# Fitting a minibinder to ribosomal RNA small subunit methyltransferase D

A protein surface that mixes charged, polar and greasy groups is a demanding partner. Covering its nonpolar parts releases ordered water, but each polar group buried along the way needs a replacement for the water it loses. Our site, on ribosomal RNA small subunit methyltransferase D from Gammaproteobacteria, poses this problem: an arginine-bearing strand lies near a helix that carries both leucines and polar side chains.

The target sequence: MTNQANTLRIVAGDLRSRRITFPANGAIRPTGDRIRETLFNWLQGRTHNSVCLDLFAGSGALGIEAISRGANEVMFIEKESSIASALRSNLELLNITNGHVIDADALSWIKAHNSAKPFDIVFLDPPFSSELLVESCELLERSDMLSSQCRIYIELAQSISEIKLPTNWKSVKGKQAGHIYYYLISREVQ

The starting binder, with 84 residues: MKIRLEIELERKEGESDEEFDKRIDKHLETFVKVLEKEGVPLAVVLSPPSPSDEPAKLAVNIETEELKEKLRKLSLKEFKKLEQ

In silico complex, binder last:
Amino acid sequence: MTNQANTLRIVAGDLRSRRITFPANGAIRPTGDRIRETLFNWLQGRTHNSVCLDLFAGSGALGIEAISRGANEVMFIEKESSIASALRSNLELLNITNGHVIDADALSWIKAHNSAKPFDIVFLDPPFSSELLVESCELLERSDMLSSQCRIYIELAQSISEIKLPTNWKSVKGKQAGHIYYYLISREVQ
Amino acid sequence: MKIRLEIELERKEGESDEEFDKRIDKHLETFVKVLEKEGVPLAVVLSPPSPSDEPAKLAVNIETEELKEKLRKLSLKEFKKLEQ
């Protein structure tokens, strides 16, 4: 059995059928094709002209798919410099000019970030920690970063009922694939 | 210094989109194995949207300064082999 886990395919949009590779050694676990297809079906027309945040970017699978499907801009946050550099190289190879990679810790970045444009779509797929997810959600909601119509994607190793989210956040879609639970969230803003 | 390498794959006459995609994936898998062995981290397949008769392209960026740094850690004998 050969090692082939280090590639991914863009599912739809202007970049469909493109493949990218990403650094080896199991540091990156990109969201699978089927989950990405389901997520972007849930998002439908919301992706077009959207401003997106991929807060735990990794390979960039989610943010790159959003760009392929017509997102206006994607911000990718990646803590590991080698992974961020690989993502920048892939964006360059794909001729993507509206994806911006920041080498940063996600929580630190949220606290320091001042955005002229609020985000319409946020992808939250943190590695192996519900505590990091919970803290990210709290910081994001208290920030000025989220548009009133923002949709938040959350990927978990457990049911969302087992974690505490901001009280104005509501799951509008959810599904389980093996050990992965994934959800699309909306915000109620007054 | 960056070096961009491209390899083109042409669609065979009568080859369906699905058949071409599978052949692209096989070539990419082989290419990834070679890149990993040589320590070069990234490649992309730049195929046109289907349907198209245009060739698929396999592209990679190589950071020559990064490669030089890796080679500095090799023994002199092994370093000379890599330059051949």
């Amino acid at each position: 059995m050969t090692n082939q886990a280090n590639t991914l395919r863009i599912v739809a949009g202007d970049l469909r059928s493109r493949r990218i590779t990403f650094p080896a050694n199991g540091a990156i676990r990109p969201t699978g094709d089927r989950i990405r297809e389901t997520l972007f079906n849930w998002l439908q027309g919301r992706t077009h002209n959207s401003v997106c945040l991929d807060l735990f970017a990794g390979s960039g699978a989610l943010g790159i798919e959003a760009i392929s499907r017509g997102a206006n801009e994607v911000m990718f946050i990646e803590k590991e410099s080698s992974i961020a550099s690989a993502l920048r190289s892939n964006l360059e190879l794909l001729n993507i000019t509206n994806g911006h990679v920041i080498d940063a810790d996600a929580l630190s970045w949220i606290k320091a970030h001042n955005s002229a444009k609020p985000f319409d779509i946020v992808f939250l797929d943190p590695p192996f920690s519900s505590e990091l997810l919970v803290e990210s959600c709290e910081l994001l909601e208290r920030s000025d970063m989220l548009s009133s119509q923002c949709r938040i994607y959350i990927e978990l190793a457990q049911s969302i009922s087992e974690i505490k989210l901001p009280t104005n956040w509501k799951s509008v879609k959810g599904k389980q694939a093996g050990h992965i639970y994934y959800y699309l969230i909306s915000r109620e803003v007054q | 210094m960056k070096i961009r390498l491209e390899i083109e794959l042409e669609r065979k006459e009568g080859e369906s989109d699905e058949e071409f995609d599978k052949r692209i994936d096989k070539h990419l898998e082989t290419f990834v194995k070679v890149l990993e062995k040589e320590g070069v981290p990234l490649a992309v397949v730049l195929s046109p949207p289907s349907p198209s008769d245009e060739p698929a392209k396999l592209a990679v960026n190589i950071e020559t300064e990064e490669l030089k740094e890796k080679l500095r850690k090799l023994s002199l004998k092994e370093f000379k082999k890599l330059e051949q």

All structures and effects on binding here are computer predictions, not measurements. The starting binder has no reliably modelled position on the target. Each step modifies the best design so far and is compared with it.

## Step 1: Asp21 to Leu

For the Asp21 to Leu variant, predicted affinity declines. The change replaces a negative charge in the binder's first helix with a hydrocarbon side chain. Neither version docks convincingly, so contacts cannot explain the decline, and we keep the starting design.

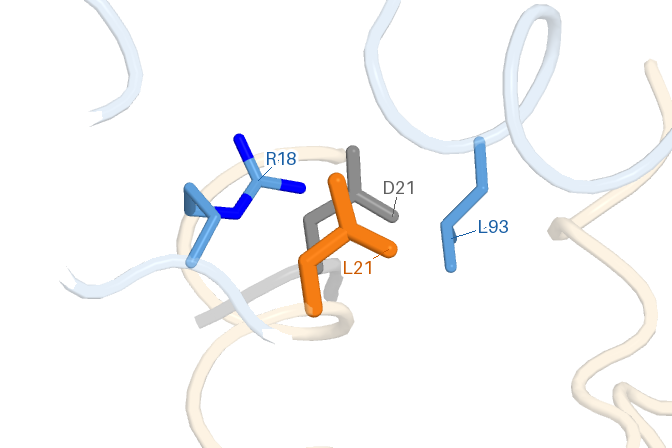
Asp21 to Leu near target Arg18 and Leu93, with the old binder laid onto the new pose; the old side chain is gray, the new one orange and the target's residues blue. The close-ups each come from a single predicted structure, whose polar contacts are dashed; a bond that most other predictions lack is treated as absent in the text.

## Step 2: Thr64 to Ser

Versus the starting design, Thr64 to Ser is predicted to bind far better. The binder now takes up a definite position, yet Ser64, in a loop, makes no lasting contact with the target. Losing a methyl group may let the loop settle differently, but the contacts do not reveal the cause. Ser64 is carried forward.

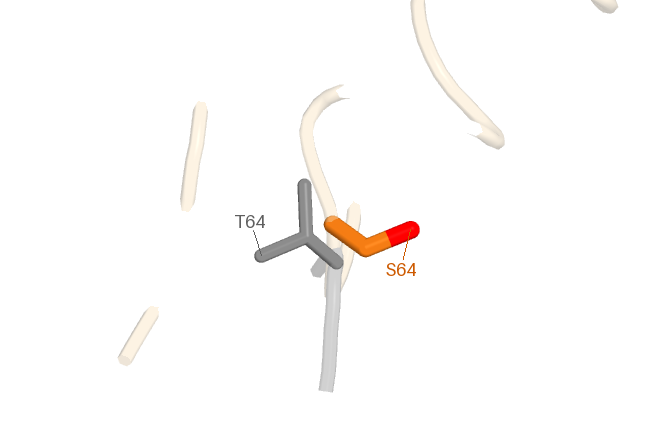
Thr64 to Ser, with the old binder laid onto the new pose and no target residue near enough to draw.

## Step 3: Val45 to Trp

Introducing Val45 to Trp lowers the computed affinity. In the binder's second strand, valine only grazes target Arg19, whereas tryptophan rests against it and shares a backbone hydrogen bond with it. Binder Leu46 also gains contact with target Arg18.

However, binder Leu28 leaves target Thr21, and binder Asn61 loses its hydrogen bond to target Ser89. The large ring probably shifts the binder, costing more elsewhere than it gains locally. Val45 stays.

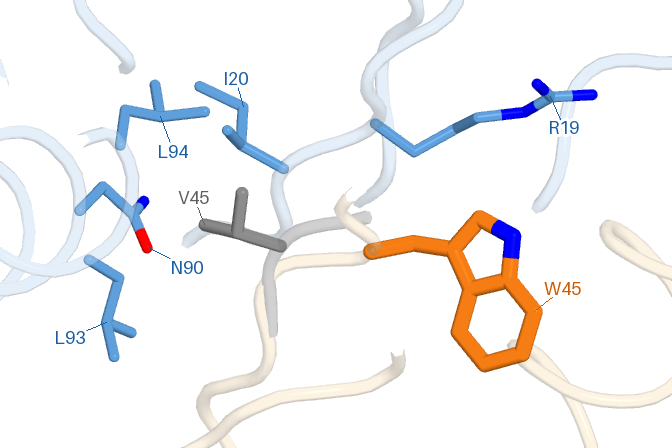
Val45 to Trp, with target Arg19, Ile20, Asn90, Leu93 and Leu94.

## Step 4: His27 to Tyr

Under His27 to Tyr, the modelled interaction is essentially unaffected. Neither ring at this position in the first helix keeps contact with the target, which fits the outcome. Binder Arg4 does lose a hydrogen bond to the backbone of target Leu93, and binder Leu28 leaves target Thr21, so individual contacts can vanish at little apparent cost. We keep His27.

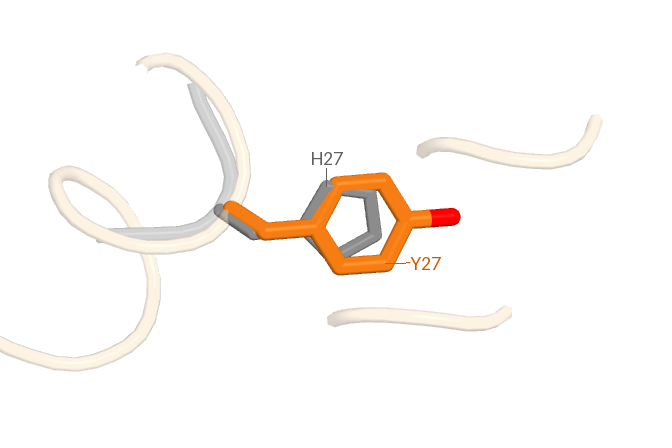
His27 to Tyr, with no target residue within drawing range.

## Step 5: Leu42 to Pro, Ser47 to Thr and Glu83 to Asp

With Leu42 to Pro, Ser47 to Thr and Glu83 to Asp, the binder is predicted to hold the target much more firmly. Leu42, in the loop before the second strand, lay against target Ala86. Pro42 instead meets target Pro23 and hydrogen-bonds through its backbone to Thr21 and Phe22. Proline restricts the backbone, which may hold its carbonyl ready for pairing.

Thr47 rests against target Arg18, which serine only brushed, and threonine's branched side chain generally suits a strand. Position 83, in the second helix, has no steady contact in either form.

Elsewhere, binder Arg4 trades its bond to the target Leu93 backbone for a salt bridge with Glu92. Binder Ala43 and Val45 gain contact with target Ala86 and Asn90, respectively, while binder Asp21 and Ser50 lose hydrogen bonds to target Arg19 and Arg16. The interface seems to reseat as a whole, and no single change can take the credit. All three are carried forward.

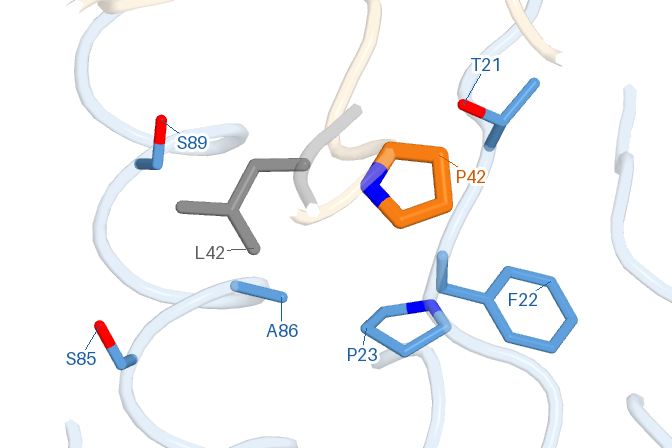
Leu42 to Pro, with target Thr21, Phe22, Pro23, Ser85, Ala86 and Ser89.

## Step 6: Leu28 to Gln, Ala43 to Ser and Val60 to Arg

For the variant with Leu28 to Gln, Ala43 to Ser and Val60 to Arg, predicted affinity falls steeply. Previously, Leu28 in the first helix covered target Arg19 and Thr21, loop residue Ala43 met target Ala86, and Val60 in the third strand lightly touched target Leu93. Now the binder has no dependable placement. Each change puts a polar group in place of hydrocarbon, plausibly making burial costlier, and none is kept.

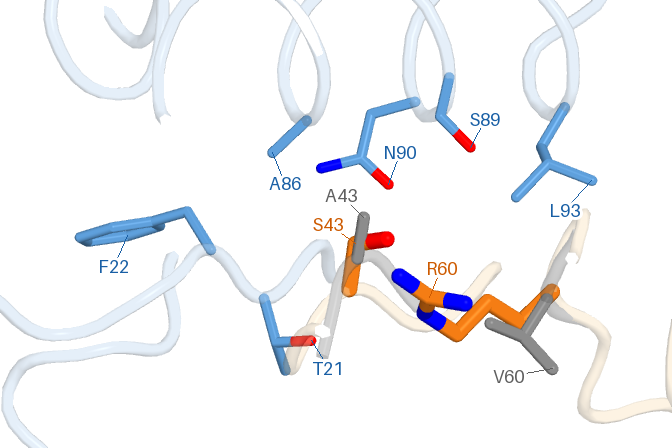
Ala43 to Ser and Val60 to Arg, laid onto the earlier pose beside target Thr21, Phe22, Ala86, Ser89, Asn90 and Leu93.

## Step 7: Asp25 to Leu, Val45 to Gln and Leu46 to Ala

Versus the best design so far, Asp25 to Leu, Val45 to Gln and Leu46 to Ala together give far weaker predicted binding. The variant cannot be docked reliably, but the old contacts suggest why. Asp25, in the first helix, formed a salt bridge with target Arg19, which leucine cannot do. Val45 nestled against target Asn90, Leu93 and Leu94, a largely greasy spot for glutamine. Leu46 paired its backbone with target Arg19 and lay along it, covering more than alanine could. We discard all three.

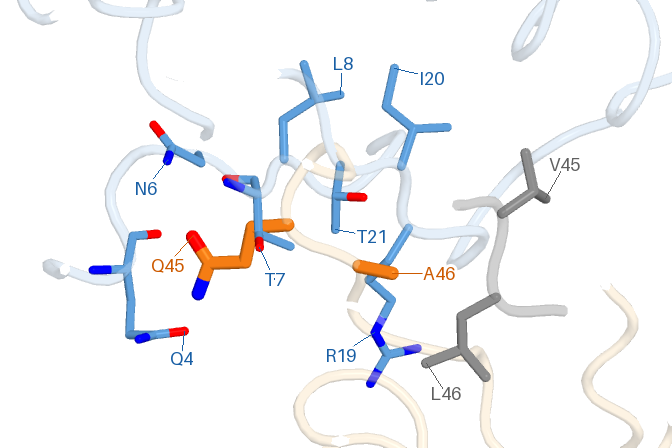
Val45 to Gln and Leu46 to Ala, laid onto the earlier pose beside target Gln4, Asn6, Thr7, Leu8, Arg19, Ile20 and Thr21.

## Step 8: Asp21 to Glu, Pro42 to Leu and Thr47 to Ser

Introducing Asp21 to Glu, Pro42 to Leu and Thr47 to Ser greatly reduces the computed affinity. Glu21 preserves the salt bridge that Asp21 makes with target Arg19, and Ser47 finds target Ser17 and a backbone hydrogen bond with Arg18. Leu42, however, returns to target Ala86, giving up proline's contacts with Thr21, Phe22 and Pro23.

The bridge from binder Arg4 to target Glu92 also goes, as does the contact of binder Val45 with target Asn90. This largely reverses step 5, suggesting that Pro42, Thr47 or both support that arrangement, although Glu21 complicates the comparison. The changes are dropped.

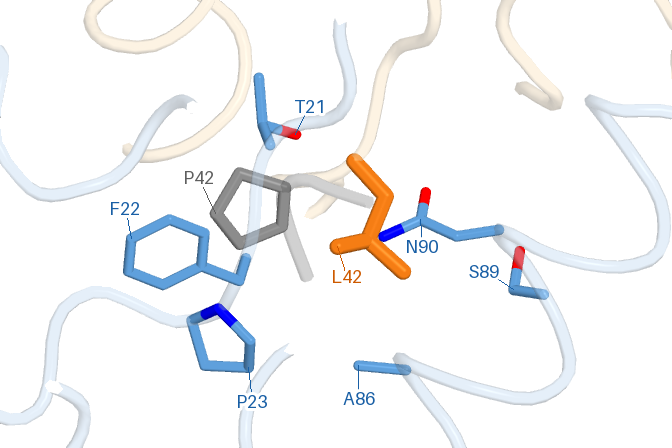
Pro42 to Leu, with target Thr21, Phe22, Pro23, Ala86, Ser89 and Asn90.

## Step 9: Leu28 to Lys, Glu29 to Asp and Thr47 to Ile

Under Leu28 to Lys, Glu29 to Asp and Thr47 to Ile, the modelled interaction is strongly disfavoured. Lys28 only skims target Thr7 and Thr21, without leucine's close fit against Arg19 and Thr21. Its positive charge may be unwelcome near that arginine. Asp29 loses glutamate's faint contact with target Gln4, while Ile47 still meets target Arg18. Binder Arg4 again loses its salt bridge. Position 28 is a plausible but unproven cause, and none of the changes is retained.

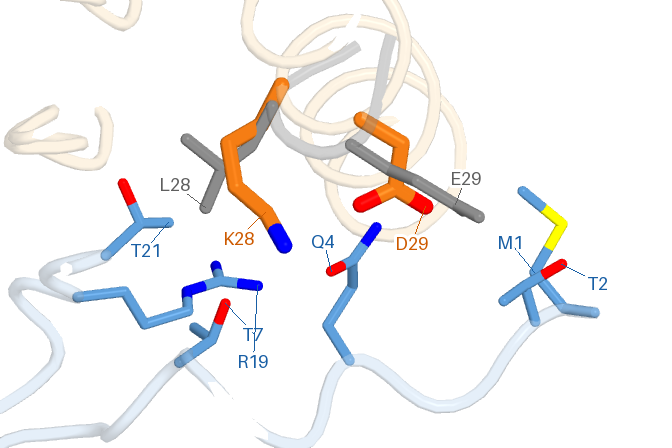
Leu28 to Lys and Glu29 to Asp, with target Met1, Thr2, Gln4, Thr7, Arg19 and Thr21.

## Step 10: Asp21 to Tyr, Asp25 to Pro and Leu46 to Arg

With Asp21 to Tyr, Asp25 to Pro and Leu46 to Arg, the binder is expected to hold the target far less firmly. All three original residues engaged target Arg19, and the variant finds no trustworthy position. Both salt-bridging carboxylates are gone, and a like charge replaces the leucine beside the arginine. Proline may also disrupt the first helix, since it lacks a backbone NH. The variant is set aside.

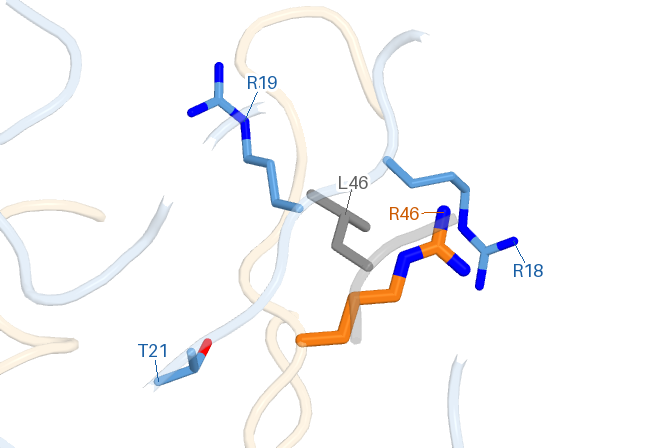
Leu46 to Arg, with target Arg18, Arg19 and Thr21.

## Step 11: Leu28 to Tyr

For the Leu28 to Tyr variant, predicted affinity declines. Tyrosine keeps leucine's contacts with target Arg19 and Thr21, reaches Thr7, and adds hydrogen bonds to Thr21, including its backbone. Meanwhile, binder Pro42 loses its hydrogen bonds to target Thr21 and Phe22, and binder Asp21 loses its salt bridge. The larger side chain seems to compete with the binder's own loop for the same stretch of target. Leu28 stays.

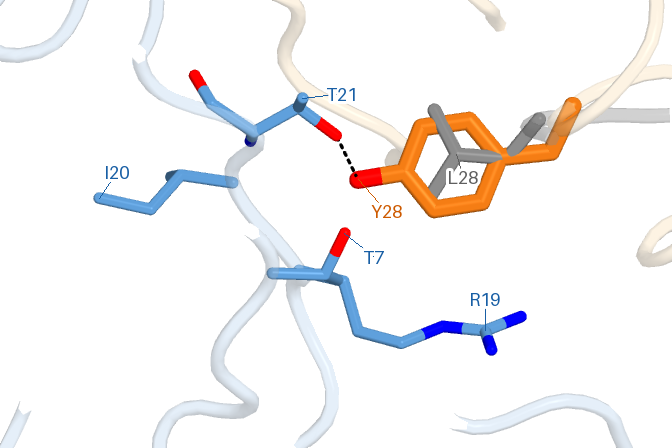
Leu28 to Tyr, with target Thr7, Arg19, Ile20 and Thr21.

## Step 12: Leu46 to Met

Versus the best design so far, Leu46 to Met is predicted to bind far worse. Methionine keeps both the backbone pairing and the close contact with target Arg19, and binder Asp21 even gains a salt bridge with target Arg9. These contacts do not explain the loss. Leucine's branched, less flexible shape may simply fit better, and we retain it.

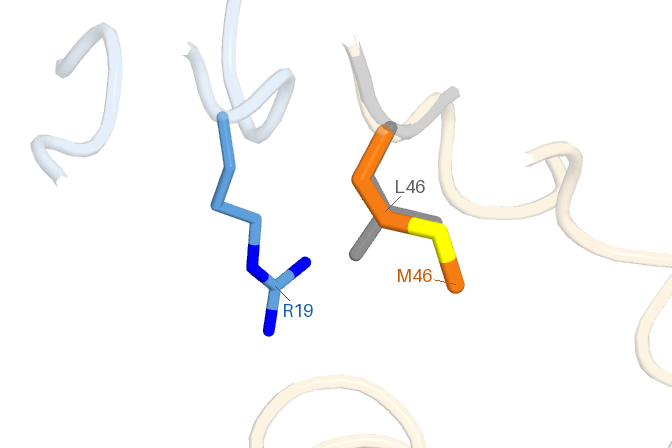
Leu46 to Met, with target Arg19.

## Step 13: Asp21 to Glu, Glu29 to Gln and Val32 to Asp

Introducing Asp21 to Glu, Glu29 to Gln and Val32 to Asp sharply lowers the computed affinity. All three lie in the first helix, where the original residues bridged to target Arg19, brushed Gln4 and rested against Thr21, respectively. No convincing complex remains. The first two changes are chemically mild, so suspicion falls on Asp32, which puts a charge at a nonpolar contact, though it is not tested alone. None is kept.

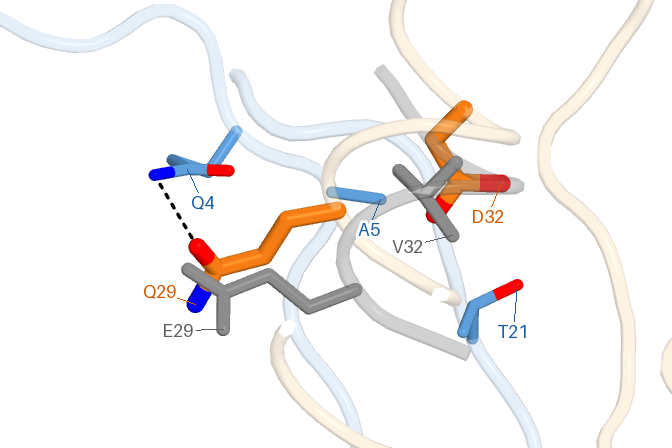
Val32 to Asp and Glu29 to Gln, with target Gln4, Ala5 and Thr21.

## Step 14: Arg4 to His, Leu28 to Ile and Leu46 to Gly

Under Arg4 to His, Leu28 to Ile and Leu46 to Gly, the predicted interaction is heavily disfavoured. His4, in the first strand, loses arginine's salt bridge with target Glu92 and most of its contact with Leu93. Ile28 keeps target Arg19 but misses Thr21. Gly46 loses the backbone pairing and only grazes target Arg18 and Arg19, perhaps because glycine loosens the strand.

Binder Lys2 takes over the bridge to target Glu92. Binder Pro42 exchanges its hydrogen bonds for simple contact with target Phe22, and binder Ala43 leaves target Ala86 to pair with Thr21. These replacements apparently do not compensate, and the variant is dropped.

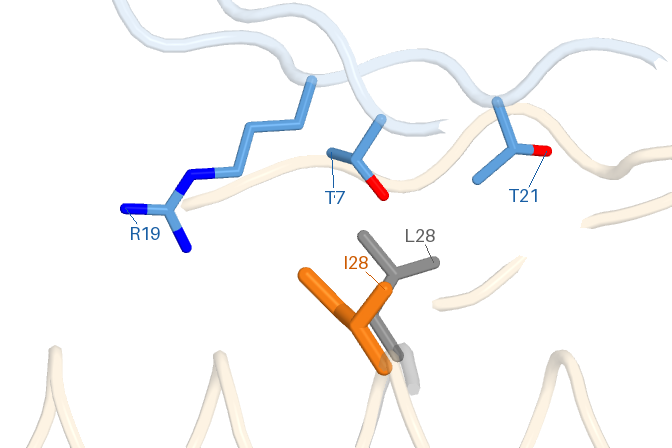
Leu28 to Ile, with target Thr7, Arg19 and Thr21.

## Step 15: Pro42 to Leu, Thr47 to Ser and Asn61 to Gly

With Pro42 to Leu, Thr47 to Ser and Asn61 to Gly, the modelled hold on the target is much weaker. Leu42 touches target Phe22 and Ala86 but lacks proline's hydrogen bonds. Ser47 replaces threonine's snug contact with hydrogen bonds to target Ser17, Arg18 and Arg19. In the third strand, Gly61 loses asparagine's bonds to target Ser89 and Glu92 and scarcely reaches Leu93.

Binder Arg4 slips from target Glu92 back to the Leu93 backbone. Binder Ile24 gains target Arg19, but binder Val32 and Ala43 lose their contacts. The echo of step 8 again points to Pro42 and Thr47 without separating them, and we keep both, along with Asn61.

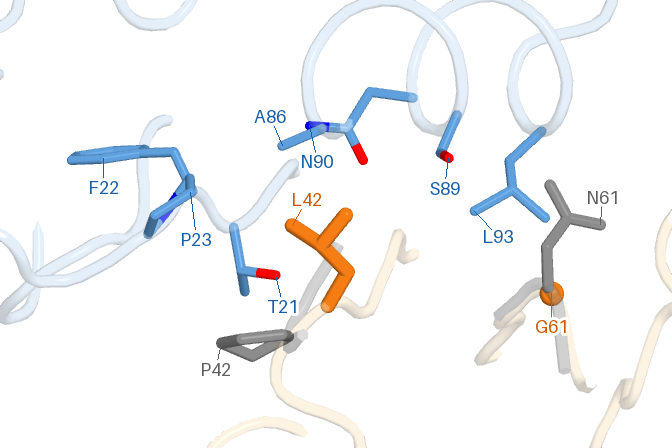
Pro42 to Leu and Asn61 to Gly, with target Thr21, Phe22, Pro23, Ala86, Ser89, Asn90 and Leu93.

## Step 16: Pro48 to Leu

For the Pro48 to Leu variant, predicted affinity drops steeply. Proline, in the loop after the second strand, sits against target Ser17 and Arg18, whereas leucine makes only glancing contact with Ser17 and Arg19. At the strand's other end, binder Pro42 loses target Phe22 and Pro23, and binder Val32 also leaves target Thr21. Pro48 probably helps position the entire segment, and it stays.

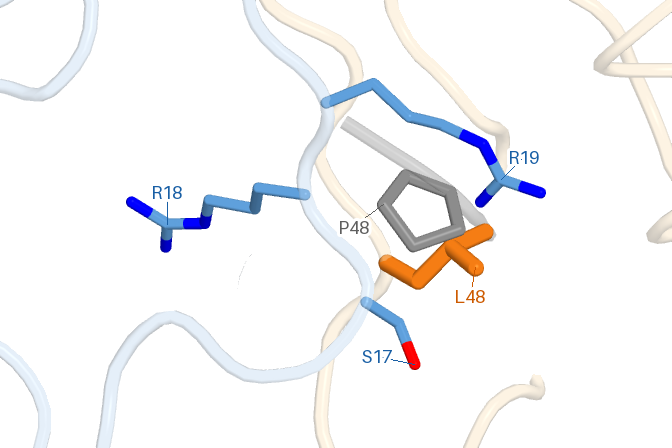
Pro48 to Leu, with target Ser17, Arg18 and Arg19.

## The resulting design

The best design overall comes from step 5 and carries Leu42 to Pro, Ser47 to Thr, Thr64 to Ser and Glu83 to Asp. Its interface is confidently modelled, and it is predicted to bind far better than the starting binder.

Its sequence: MKIRLEIELERKEGESDEEFDKRIDKHLETFVKVLEKEGVPPAVVLTPPSPSDEPAKLAVNIESEELKEKLRKLSLKEFKKLDQ

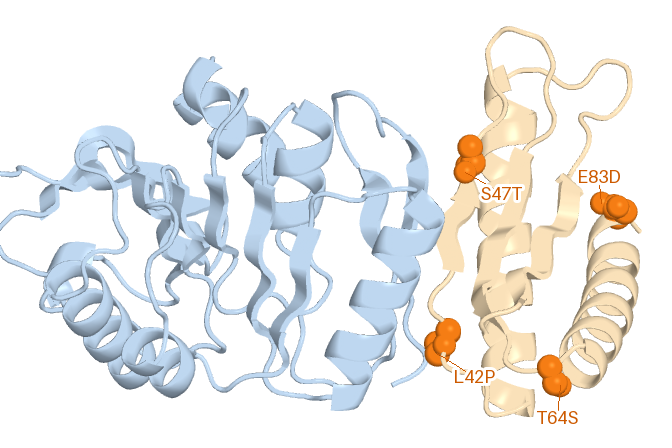
The whole final complex, with the target in pale blue, the binder in pale orange and side chains that differ from the start as orange spheres.

## What this target wants from a binder

The predictions favour a binder strand laid along the target's strand, with binder Val44 and Leu46 pairing backbone to backbone with target Thr21 and Arg19. Prolines flank this segment at 42 and 48, with Thr47 against target Arg18. Pro48 is supported by a single change, while Pro42 and Thr47 are supported only in combination.

Around target Arg19, the models favour aspartates at binder positions 21 and 25 for its charge, and leucines at 28 and 46 for its hydrocarbon stem, with Val32 against neighbouring Thr21. Facing the target helix, they favour compact nonpolar Ala43 and Val45, a long positive Arg4 for Glu92, and a hydrogen-bonding Asn61 for Ser89 and Glu92. Much of this evidence comes from grouped changes.

The predictions argue against bulky rings at binder positions 28 and 45, replacing Leu46 even with methionine, and giving up the flanking prolines. More tentatively, they disfavour polar or charged groups at the nonpolar contacts. An added contact is best judged by what happens across the rest of the interface.